Interviewer: The target is a bacterial protein containing a transcription regulator PadR N-terminal domain: MSLPHAILTALLEKPSSGLELTRRFDKSIGYFWSATHQQIYRELGKLEGEGLIRALPAEQPARGQKKSYEVLPAGRAELARWTAAAQDPKPLRDTLLLRLRAAAVVGTAGLEADLRRHLELHRRQLAEYEEIERRDFPPERNAPEDRLRHLVLRAGIDLETFWTQWLSHALAEFPGPSGDGETG

The starting minibinder is: GYEEIREWYGNLLDAYGDVDSDDDREHLKKDFDKLFRQIEDAMEEGNPRAPELYREALAFYDEYFN

Folding the sequences together gives this model.
Amino acid sequence: MSLPHAILTALLEKPSSGLELTRRFDKSIGYFWSATHQQIYRELGKLEGEGLIRALPAEQPARGQKKSYEVLPAGRAELARWTAAAQDPKPLRDTLLLRLRAAAVVGTAGLEADLRRHLELHRRQLAEYEEIERRDFPPERNAPEDRLRHLVLRAGIDLETFWTQWLSHALAEFPGPSGDGETG
Amino acid sequence: GYEEIREWYGNLLDAYGDVDSDDDREHLKKDFDKLFRQIEDAMEEGNPRAPELYREALAFYDEYFN
């Protein structure tokens, strides 16, 4: 995934310090871009050294000075180039699907429990995305840029909806939590 | 490696200058806790420079977070 472009996008939405940006990744930005705080700080340094962003001076000299990054024209141009470039879709590569195919050959031991665990994880993620939708995209928020941001979130909601529905259906092939000891 | 840990420490020192609230302070404090775990791992692996980094980071932490 492209952490530099996620950071450029976030900073164009709102100039931020590194500390603020890590908080934003923990909350809202991170629903599609997983990154450690260490990675975010390192990438900010690289973007600054490449001339894509710059630090703004602190505005409150009576406190420790607060550094805020803004995107420079070269950074905006790089994000625009990257956004416009044609890229192939990523293929579906989920090891759970392969494990189910393998289970037809080697048996299903342990798989039911993990399917139930995956279902719970997807249900939790779906609930979180639905809460973000209610909070950030009420019906009155209707500008073209808001519709694009909402479309990105809708892709996540639709994906988690697929997984919850598919996993619920797949678990019907299993008798229940009493376990599957038929393979050894 | 050690060089990545030292880089992260430097970034956290710089981020301390951005602390503007108790929430910012607690957020940064958690990152320092993660940093200490990485330094401790490097010490356990026998890196000869890790003990000095530990002392350096601990001195800062004790002065500004305790």
């Amino acid at each position: 995934m492209s952490l530099p472009h996620a950071i450029l996008t976030a900073l164009l939405e709102k100039p931020s310090s590194g500390l603020e940006l890590t908080r934003r990744f923990d909350k809202s930005i991170g629903y599609f871009w997983s990154a450690t705080h260490q990675q975010i700080y390192r990438e900010l340094g690289k973007l600054e050294g490449e001339g894509l962003i710059r630090a703004l001076p602190a505005e409150q000299p009576a406190r420790g000075q607060k550094k805020s990054y803004e995107v420079l024209p070269a950074g905006r141009a790089e994000l625009a180039r990257w956004t416009a470039a044609a890229q192939d879709p990523k293929p579906l590569r989920d090891t759970l699907l392969l494990r189910l195919r393998a289970a037809a050959v080697v048996g299903t031991a342990g798989l039911e429990a993990d399917l139930r665990r995956h279902l719970e994880l997807h249900r939790r993620q779906l609930a979180e995305y639905e809460e973000i939708e209610r909070r950030d995209f009420p019906p009155e928020r209707n500008a073209p840029e808001d519709r694009l941001r909402h479309l990105v979130l809708r892709a996540g909601i639709d994906l988690e909806t697929f997984w919850t529905q598919w996993l619920s259906h797949a678990l019907a092939e299993f008798p229940g939590p009493s376990g599957d000891g038929e393979t050894g | 490696g050690y060089e990545e840990i030292r880089e992260w420490y430097g970034n956290l020192l710089d981020a301390y200058g951005d602390v503007d609230s108790d929430d910012d302070r607690e957020h940064l404090k958690k990152d320092f806790d993660k940093l200490f775990r990485q330094i401790e791992d490097a010490m356990e692996e026998g890196n000869p420079r890790a003990p000095e980094l530990y002392r350096e980071a601990l001195a800062f932490y004790d002065e500004y977070f305790n």

Designer: Every structure and binding outcome here is predicted, not measured.

Interviewer: The first design puts tyrosine in place of binder Glu7, glutamine in place of Asp23 and methionine in place of His27. On the target, the glutamate touches Arg42, the aspartate grazes Arg23, and the histidine meets Leu19, Thr22 and Arg23. What affinity change is expected?

Designer: A decrease. Tyr7 only grazes the target, and Met27 reaches target His37 but loses the hydrogen bond to Thr22. Either may contribute.

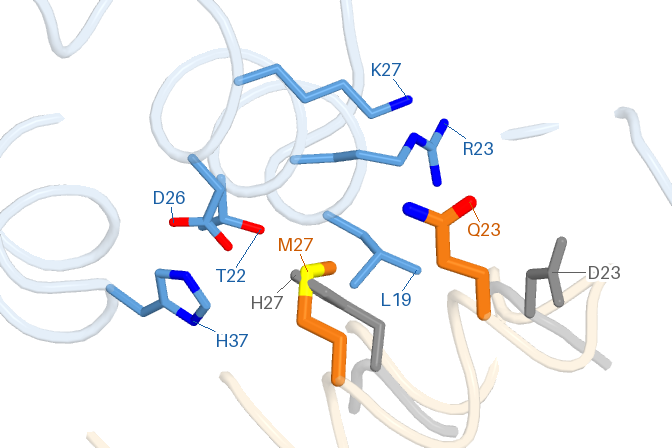
Methionine at 27 and glutamine at 23 near target Thr22 and Lys27, with old side chains gray, new ones orange and target residues blue. These views use one predicted model apiece and draw its polar contacts as dashes; a bond that most other predictions lack is treated as absent in the text.

Interviewer: Should I prioritize phenylalanine in place of that His27, with alanine in place of Glu44, which has no steady target contact?

Designer: Yes, predicted binding rises, and both edits stay. From helix 2, Phe27 touches target Leu19, Thr22, Arg23, Asp26 and His37, so its larger, nonpolar ring probably fills this patch better.

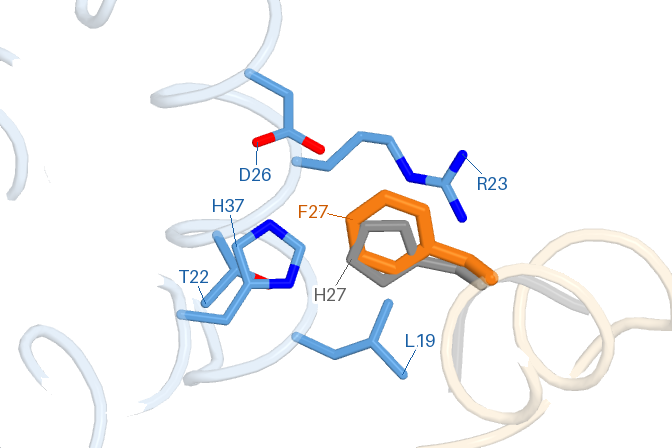
Phenylalanine at 27 among target Leu19, Thr22, Arg23, Asp26 and His37.

Interviewer: Helix 1 takes phenylalanine in place of both Trp8 and Tyr9, and alanine in place of Asn11. Trp8 touches target Gln38, Asn11 target Tyr41, and Tyr9 nothing steadily. Briefly, the effect on binding?

Designer: A predicted improvement, making this the best design so far. Phe8 and Ala11 keep the same partners, and Glu7 regains target Arg42. Smaller side chains may seat the helix better, though no edit is isolated.

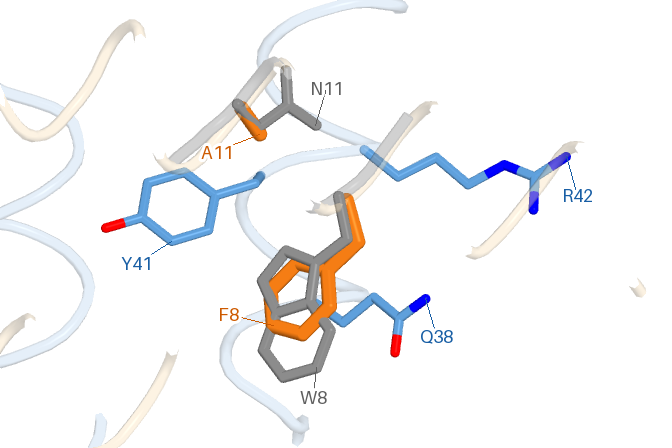
Phenylalanine at 8 and alanine at 11 beside target Gln38 and Tyr41.

Interviewer: Can I order tyrosine in place of Phe8, against target Gln38, and glutamate in place of the noncontacting Asp62 without losing binding?

Designer: Yes, binding is expected to hold steady, though neither edit is kept. Tyr8 still touches target Gln38, suggesting room for its hydroxyl.

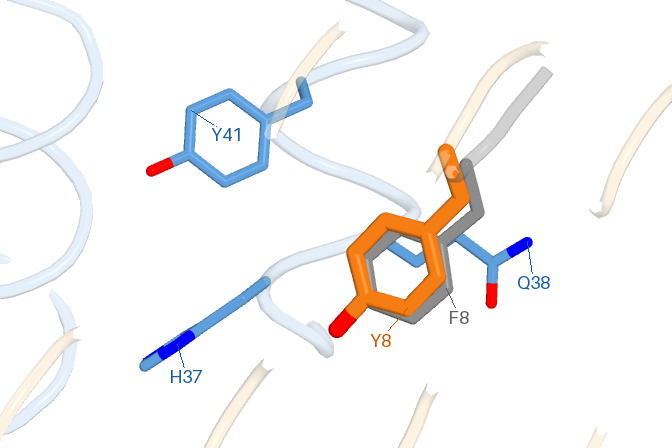
Tyrosine at 8 near target His37, Gln38 and Tyr41.

Interviewer: Consider aspartate in place of Glu7, lysine in place of Asp18, glutamate in place of Asp31 and glycine in place of Gln38. The originals make polar contacts with target Arg42, Lys67, His37 and Gln38, respectively. What is the expected affinity change?

Designer: A large decrease, with no reliable bound structure. Reversing the charge at 18, near target Lys66 and Lys67, is one plausible cause.

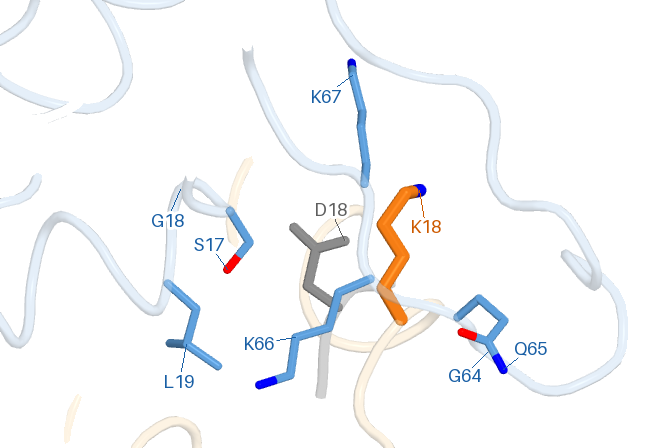
Lysine at 18 near target Ser17, Lys66 and Lys67.

Interviewer: Next come glutamate in place of Asp20, tryptophan in place of Phe32, leucine in place of Phe36 and alanine in place of Arg37. Only Asp20, in a loop, steadily contacts the target, pairing with Lys66. Is this a priority?

Designer: Yes, modelled binding rises, and all four carry forward. Binder Glu20 keeps the salt bridge despite approaching the target's own Glu20. Gly17 and Asp18 gain hydrogen bonds to the target backbone at Lys66 and Leu19, which may explain the gain, but no single edit earns the credit.

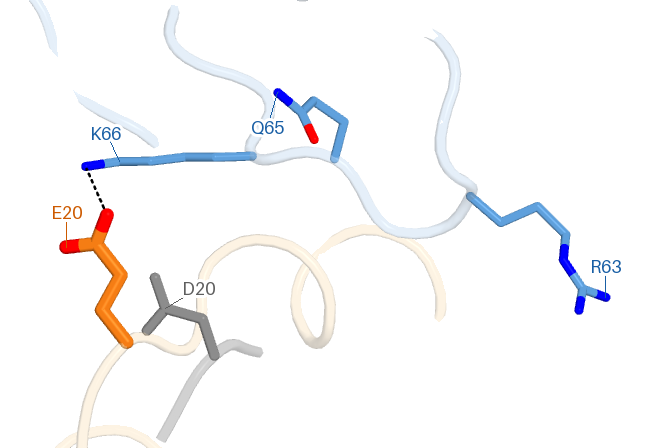
Glutamate at 20 near target Arg63, Gln65 and Lys66.

Interviewer: Now phenylalanine in place of Asp24, which pairs with target Arg23, plus asparagine in place of Asp31 and threonine in place of Gln38, the hydrogen-bond partners of target His37 and Gln38. And binding?

Designer: Severely impaired in the prediction, with no convincing placement. Disturbing three polar contacts along helix 2 probably costs too much.

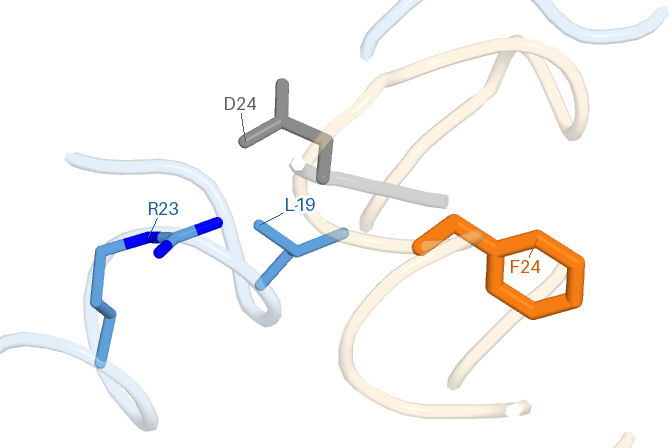
Phenylalanine at 24, overlaid on the earlier design's pose, beside target Leu19 and Arg23.

Interviewer: Can I safely order glutamine in place of Ala15, against target Tyr41, with glycine in place of that same Asp24?

Designer: No, predicted binding drops sharply, and the binder's position is uncertain. Glutamine may crowd the tyrosine, while glycine removes a charge and can loosen a helix.

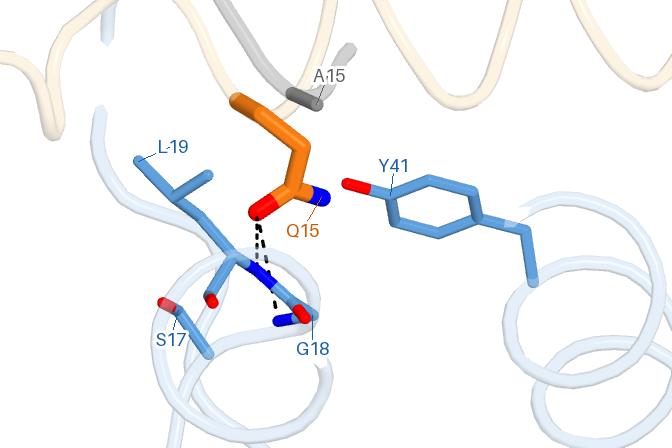
Glutamine at 15 near target Leu19 and Tyr41.

Interviewer: Take serine in place of Glu4, tyrosine in place of Phe27 and glutamate in place of Leu28. Phe27 fills the patch around target Thr22, and the others only brush the target. How should affinity change?

Designer: A large decrease is predicted, without a dependable complex. The added hydroxyl may not fit, or a charge near target Leu19 may be costly.

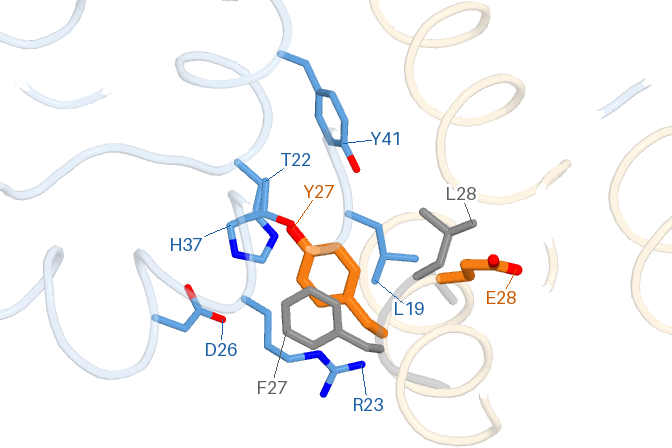
Tyrosine at 27 and glutamate at 28, overlaid on the earlier design's pose, near target Leu19, Thr22 and Tyr41.

Interviewer: Should I favor alanine in place of Phe8, serine in place of Asp14 and tyrosine in place of Asp18? On the target, the first old residue touches Gln38, the second grazes Lys67, and the third bonds to the backbone of Leu19 and Lys67.

Designer: No, computed binding falls steeply, and no trustworthy arrangement emerges. Losing the ring at 8 and the carboxylate at 18 could both matter.

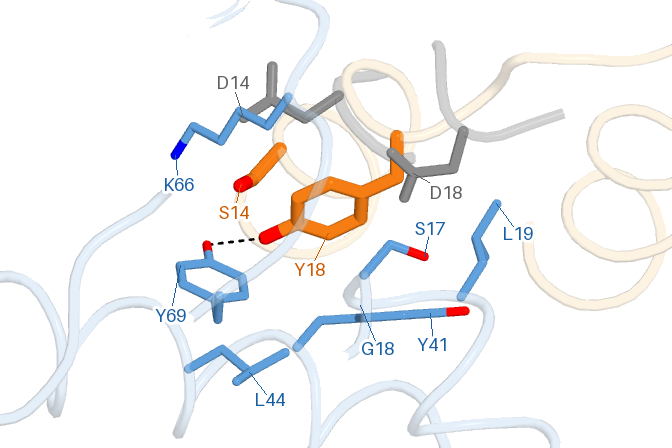
Tyrosine at 18 and serine at 14 near target Ser17, Leu19 and Lys66.

Interviewer: In brief, what about histidine in place of Glu7, the partner of target Arg42, and leucine in place of that backbone-binding Asp18?

Designer: They impair predicted binding. His7 only skims the target, and Leu18 rests against target Lys66. Nonpolar contact seems a poor substitute for the acids' salt bridge and hydrogen bonds.

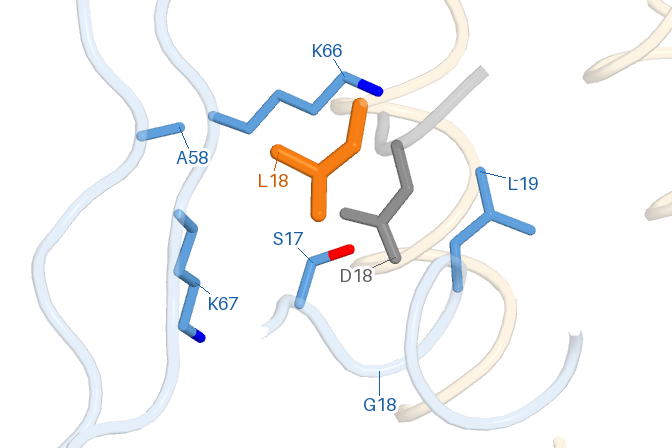
Leucine at 18 near target Leu19, Lys66 and Lys67.

Interviewer: Can I order glutamate in place of Asp14, which grazes target Lys67, and tryptophan in place of Glu20, which pairs with target Lys66, without worry?

Designer: No, expect much weaker binding. Trp20 lies against target Arg63 and Gly64, while binder Gly17 and Asp18 lose their hydrogen bonds. An acid at 20 may hold this region in position.

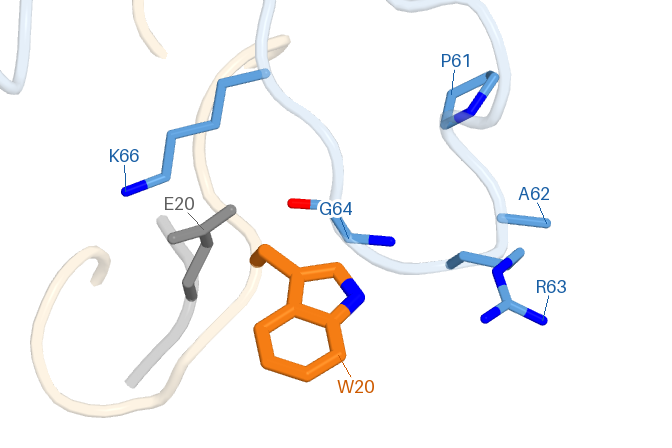
Tryptophan at 20 near target Arg63, Gly64 and Lys66.

Interviewer: Suppose we have tryptophan in place of Phe8, tyrosine in place of Phe9, phenylalanine in place of Trp32 and aspartate in place of Ala44. Only Phe8 steadily touches the target, at Gln38. The expected affinity change?

Designer: A large decrease. Trp8 keeps that contact, but the Glu7 salt bridge and two hydrogen bonds to the target backbone disappear. Altered packing within the binder might shift its helices.

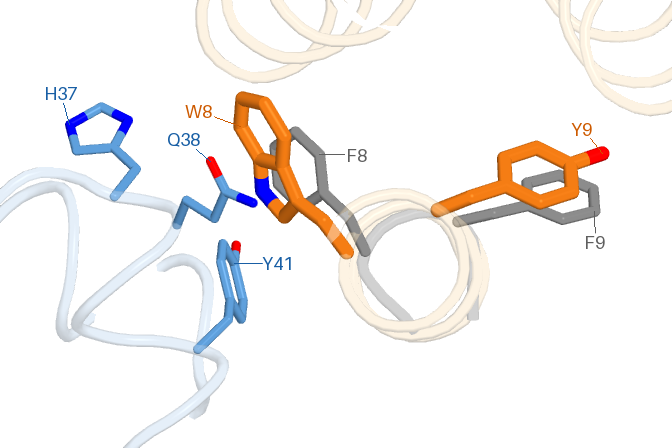
Tryptophan at 8 and tyrosine at 9, with target Gln38 and Tyr41.

Interviewer: Does arginine in place of Glu7, paired with target Arg42, deserve priority alongside leucine in place of Phe27, on the patch around target Thr22?

Designer: No, modelled binding falls. Arg7 makes no steady contact, plausibly through charge repulsion, and Leu27 misses target Thr22 and Asp26.

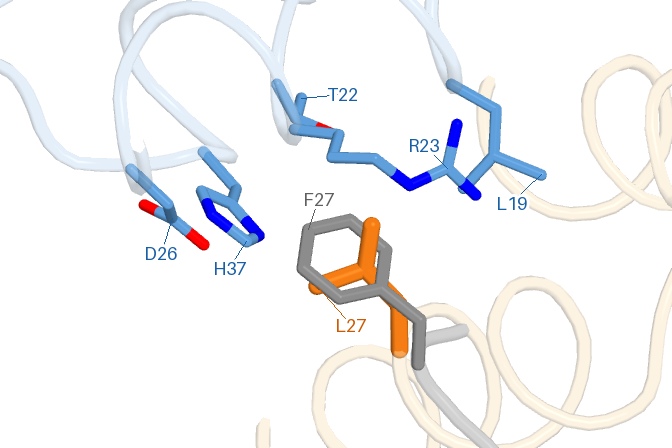
Leucine at 27 near target Leu19, Thr22 and Asp26.

Interviewer: Here is isoleucine in place of Phe8, serine in place of Ala11 and alanine in place of Asp31. The originals touch target Gln38, Tyr41 and His37, respectively. Briefly, binding?

Designer: Greatly impaired, by prediction, with no clear docking position. Losing the hydrogen bond to target His37 may contribute, as may poorer packing along helix 1.

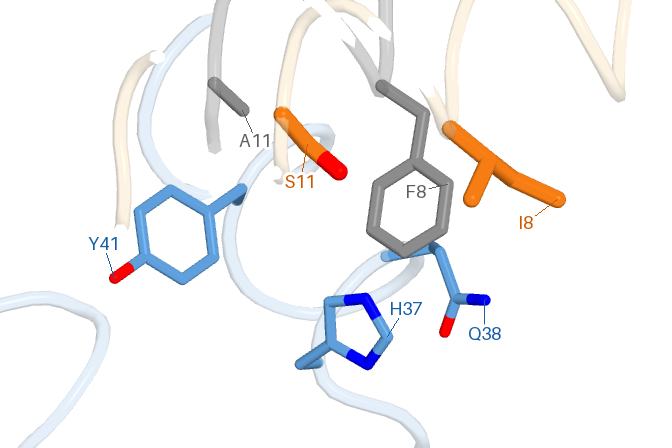
Serine at 11 and isoleucine at 8 near target Gln38 and Tyr41.

Interviewer: Is it safe to order methionine in place of Gly17, glutamate in place of Asp23 and asparagine in place of Phe27? Gly17 bonds backbone to backbone with target Lys66, Asp23 grazes target Arg23, and Phe27 covers its usual patch.

Designer: No, computed binding drops greatly. Glu23 gains a salt bridge to target Lys27, but Met17 loses the backbone bond and Asn27 has no steady contact. Those losses apparently dominate.

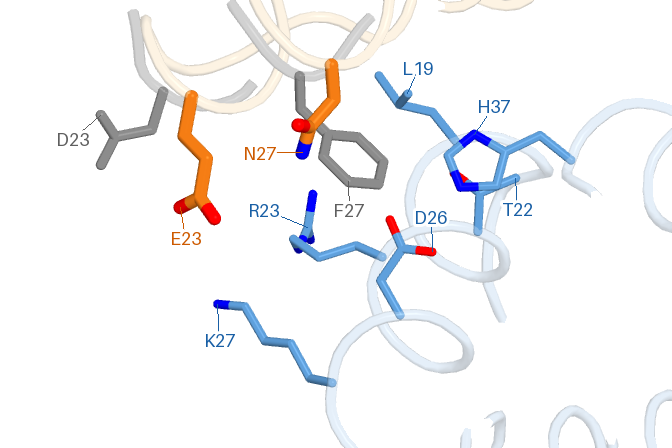
Asparagine at 27 and glutamate at 23 near target Arg23 and Lys27.

Interviewer: What affinity change is expected with tryptophan in place of both Glu7 and Leu12, and serine in place of Gly17? The originals meet target Arg42, Tyr41 and Lys66.

Designer: A large decrease. There is no reliable complex to explain it, though two bulky rings could crowd helix 1 off the target.

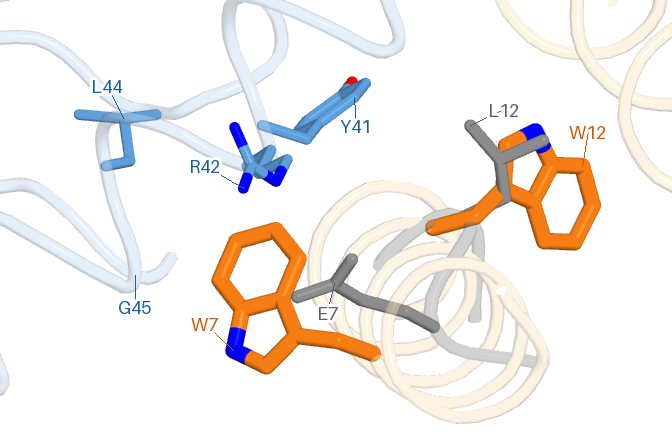
Tryptophans at 7 and 12 near target Tyr41 and Arg42.

Interviewer: Should I prioritize phenylalanine in place of Ala15, methionine in place of Phe27 and valine in place of Gln38? The originals contact target Tyr41, the Thr22 patch and Gln38.

Designer: No, predicted binding falls a long way, leaving the placement unresolved. A ring at 15 may collide with target Tyr41, while the other edits give up an aromatic surface and a hydrogen bond.

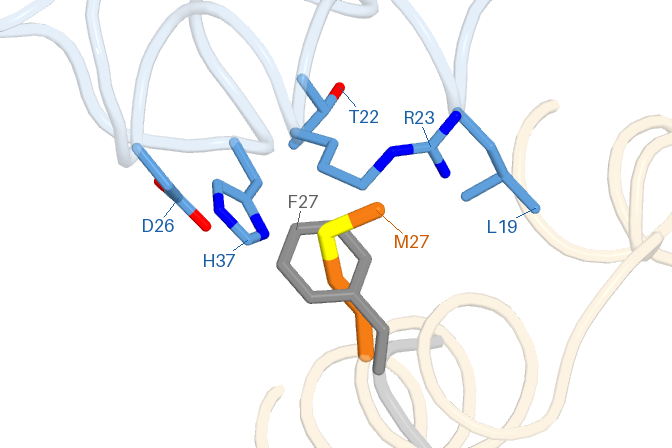
Methionine at 27 near target Leu19, Thr22 and His37.

Interviewer: Which design is best overall?

Designer: The sixth, predicted to bind far better than the start, with a confidently modelled interface. It carries Phe8, Phe9, Ala11, Glu20, Phe27, Trp32, Leu36, Ala37 and Ala44: GYEEIREFFGALLDAYGDVESDDDREFLKKDWDKLLAQIEDAMAEGNPRAPELYREALAFYDEYFN

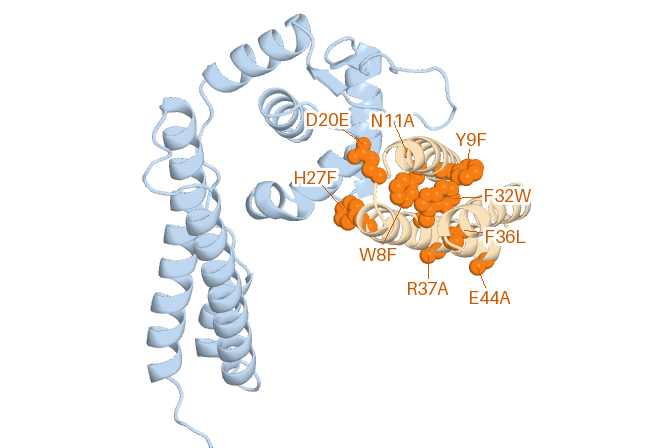
The final complex, with the target pale blue, the binder pale orange and side chains that differ from the start as orange spheres.

Interviewer: What does this target want from a binder?

Designer: The predictions favor phenylalanine at 27, spanning target Leu19, Thr22, Arg23, Asp26 and His37. On helix 1, they favor phenylalanine or tyrosine at 8 against target Gln38, with Ala11, Leu12 and Ala15 around target Tyr41.

They also favor acids at 7, 20 and 24, facing target Arg42, Lys66 and Arg23. Gly17 and Asp18 hydrogen-bond to the target backbone, and binder Asp31 and Gln38 to target His37 and Gln38.

Because the edits come in groups, individual preferences remain inferences. Still, the predictions argue against removing those acids, adding bulk around target Tyr41 or replacing Phe27.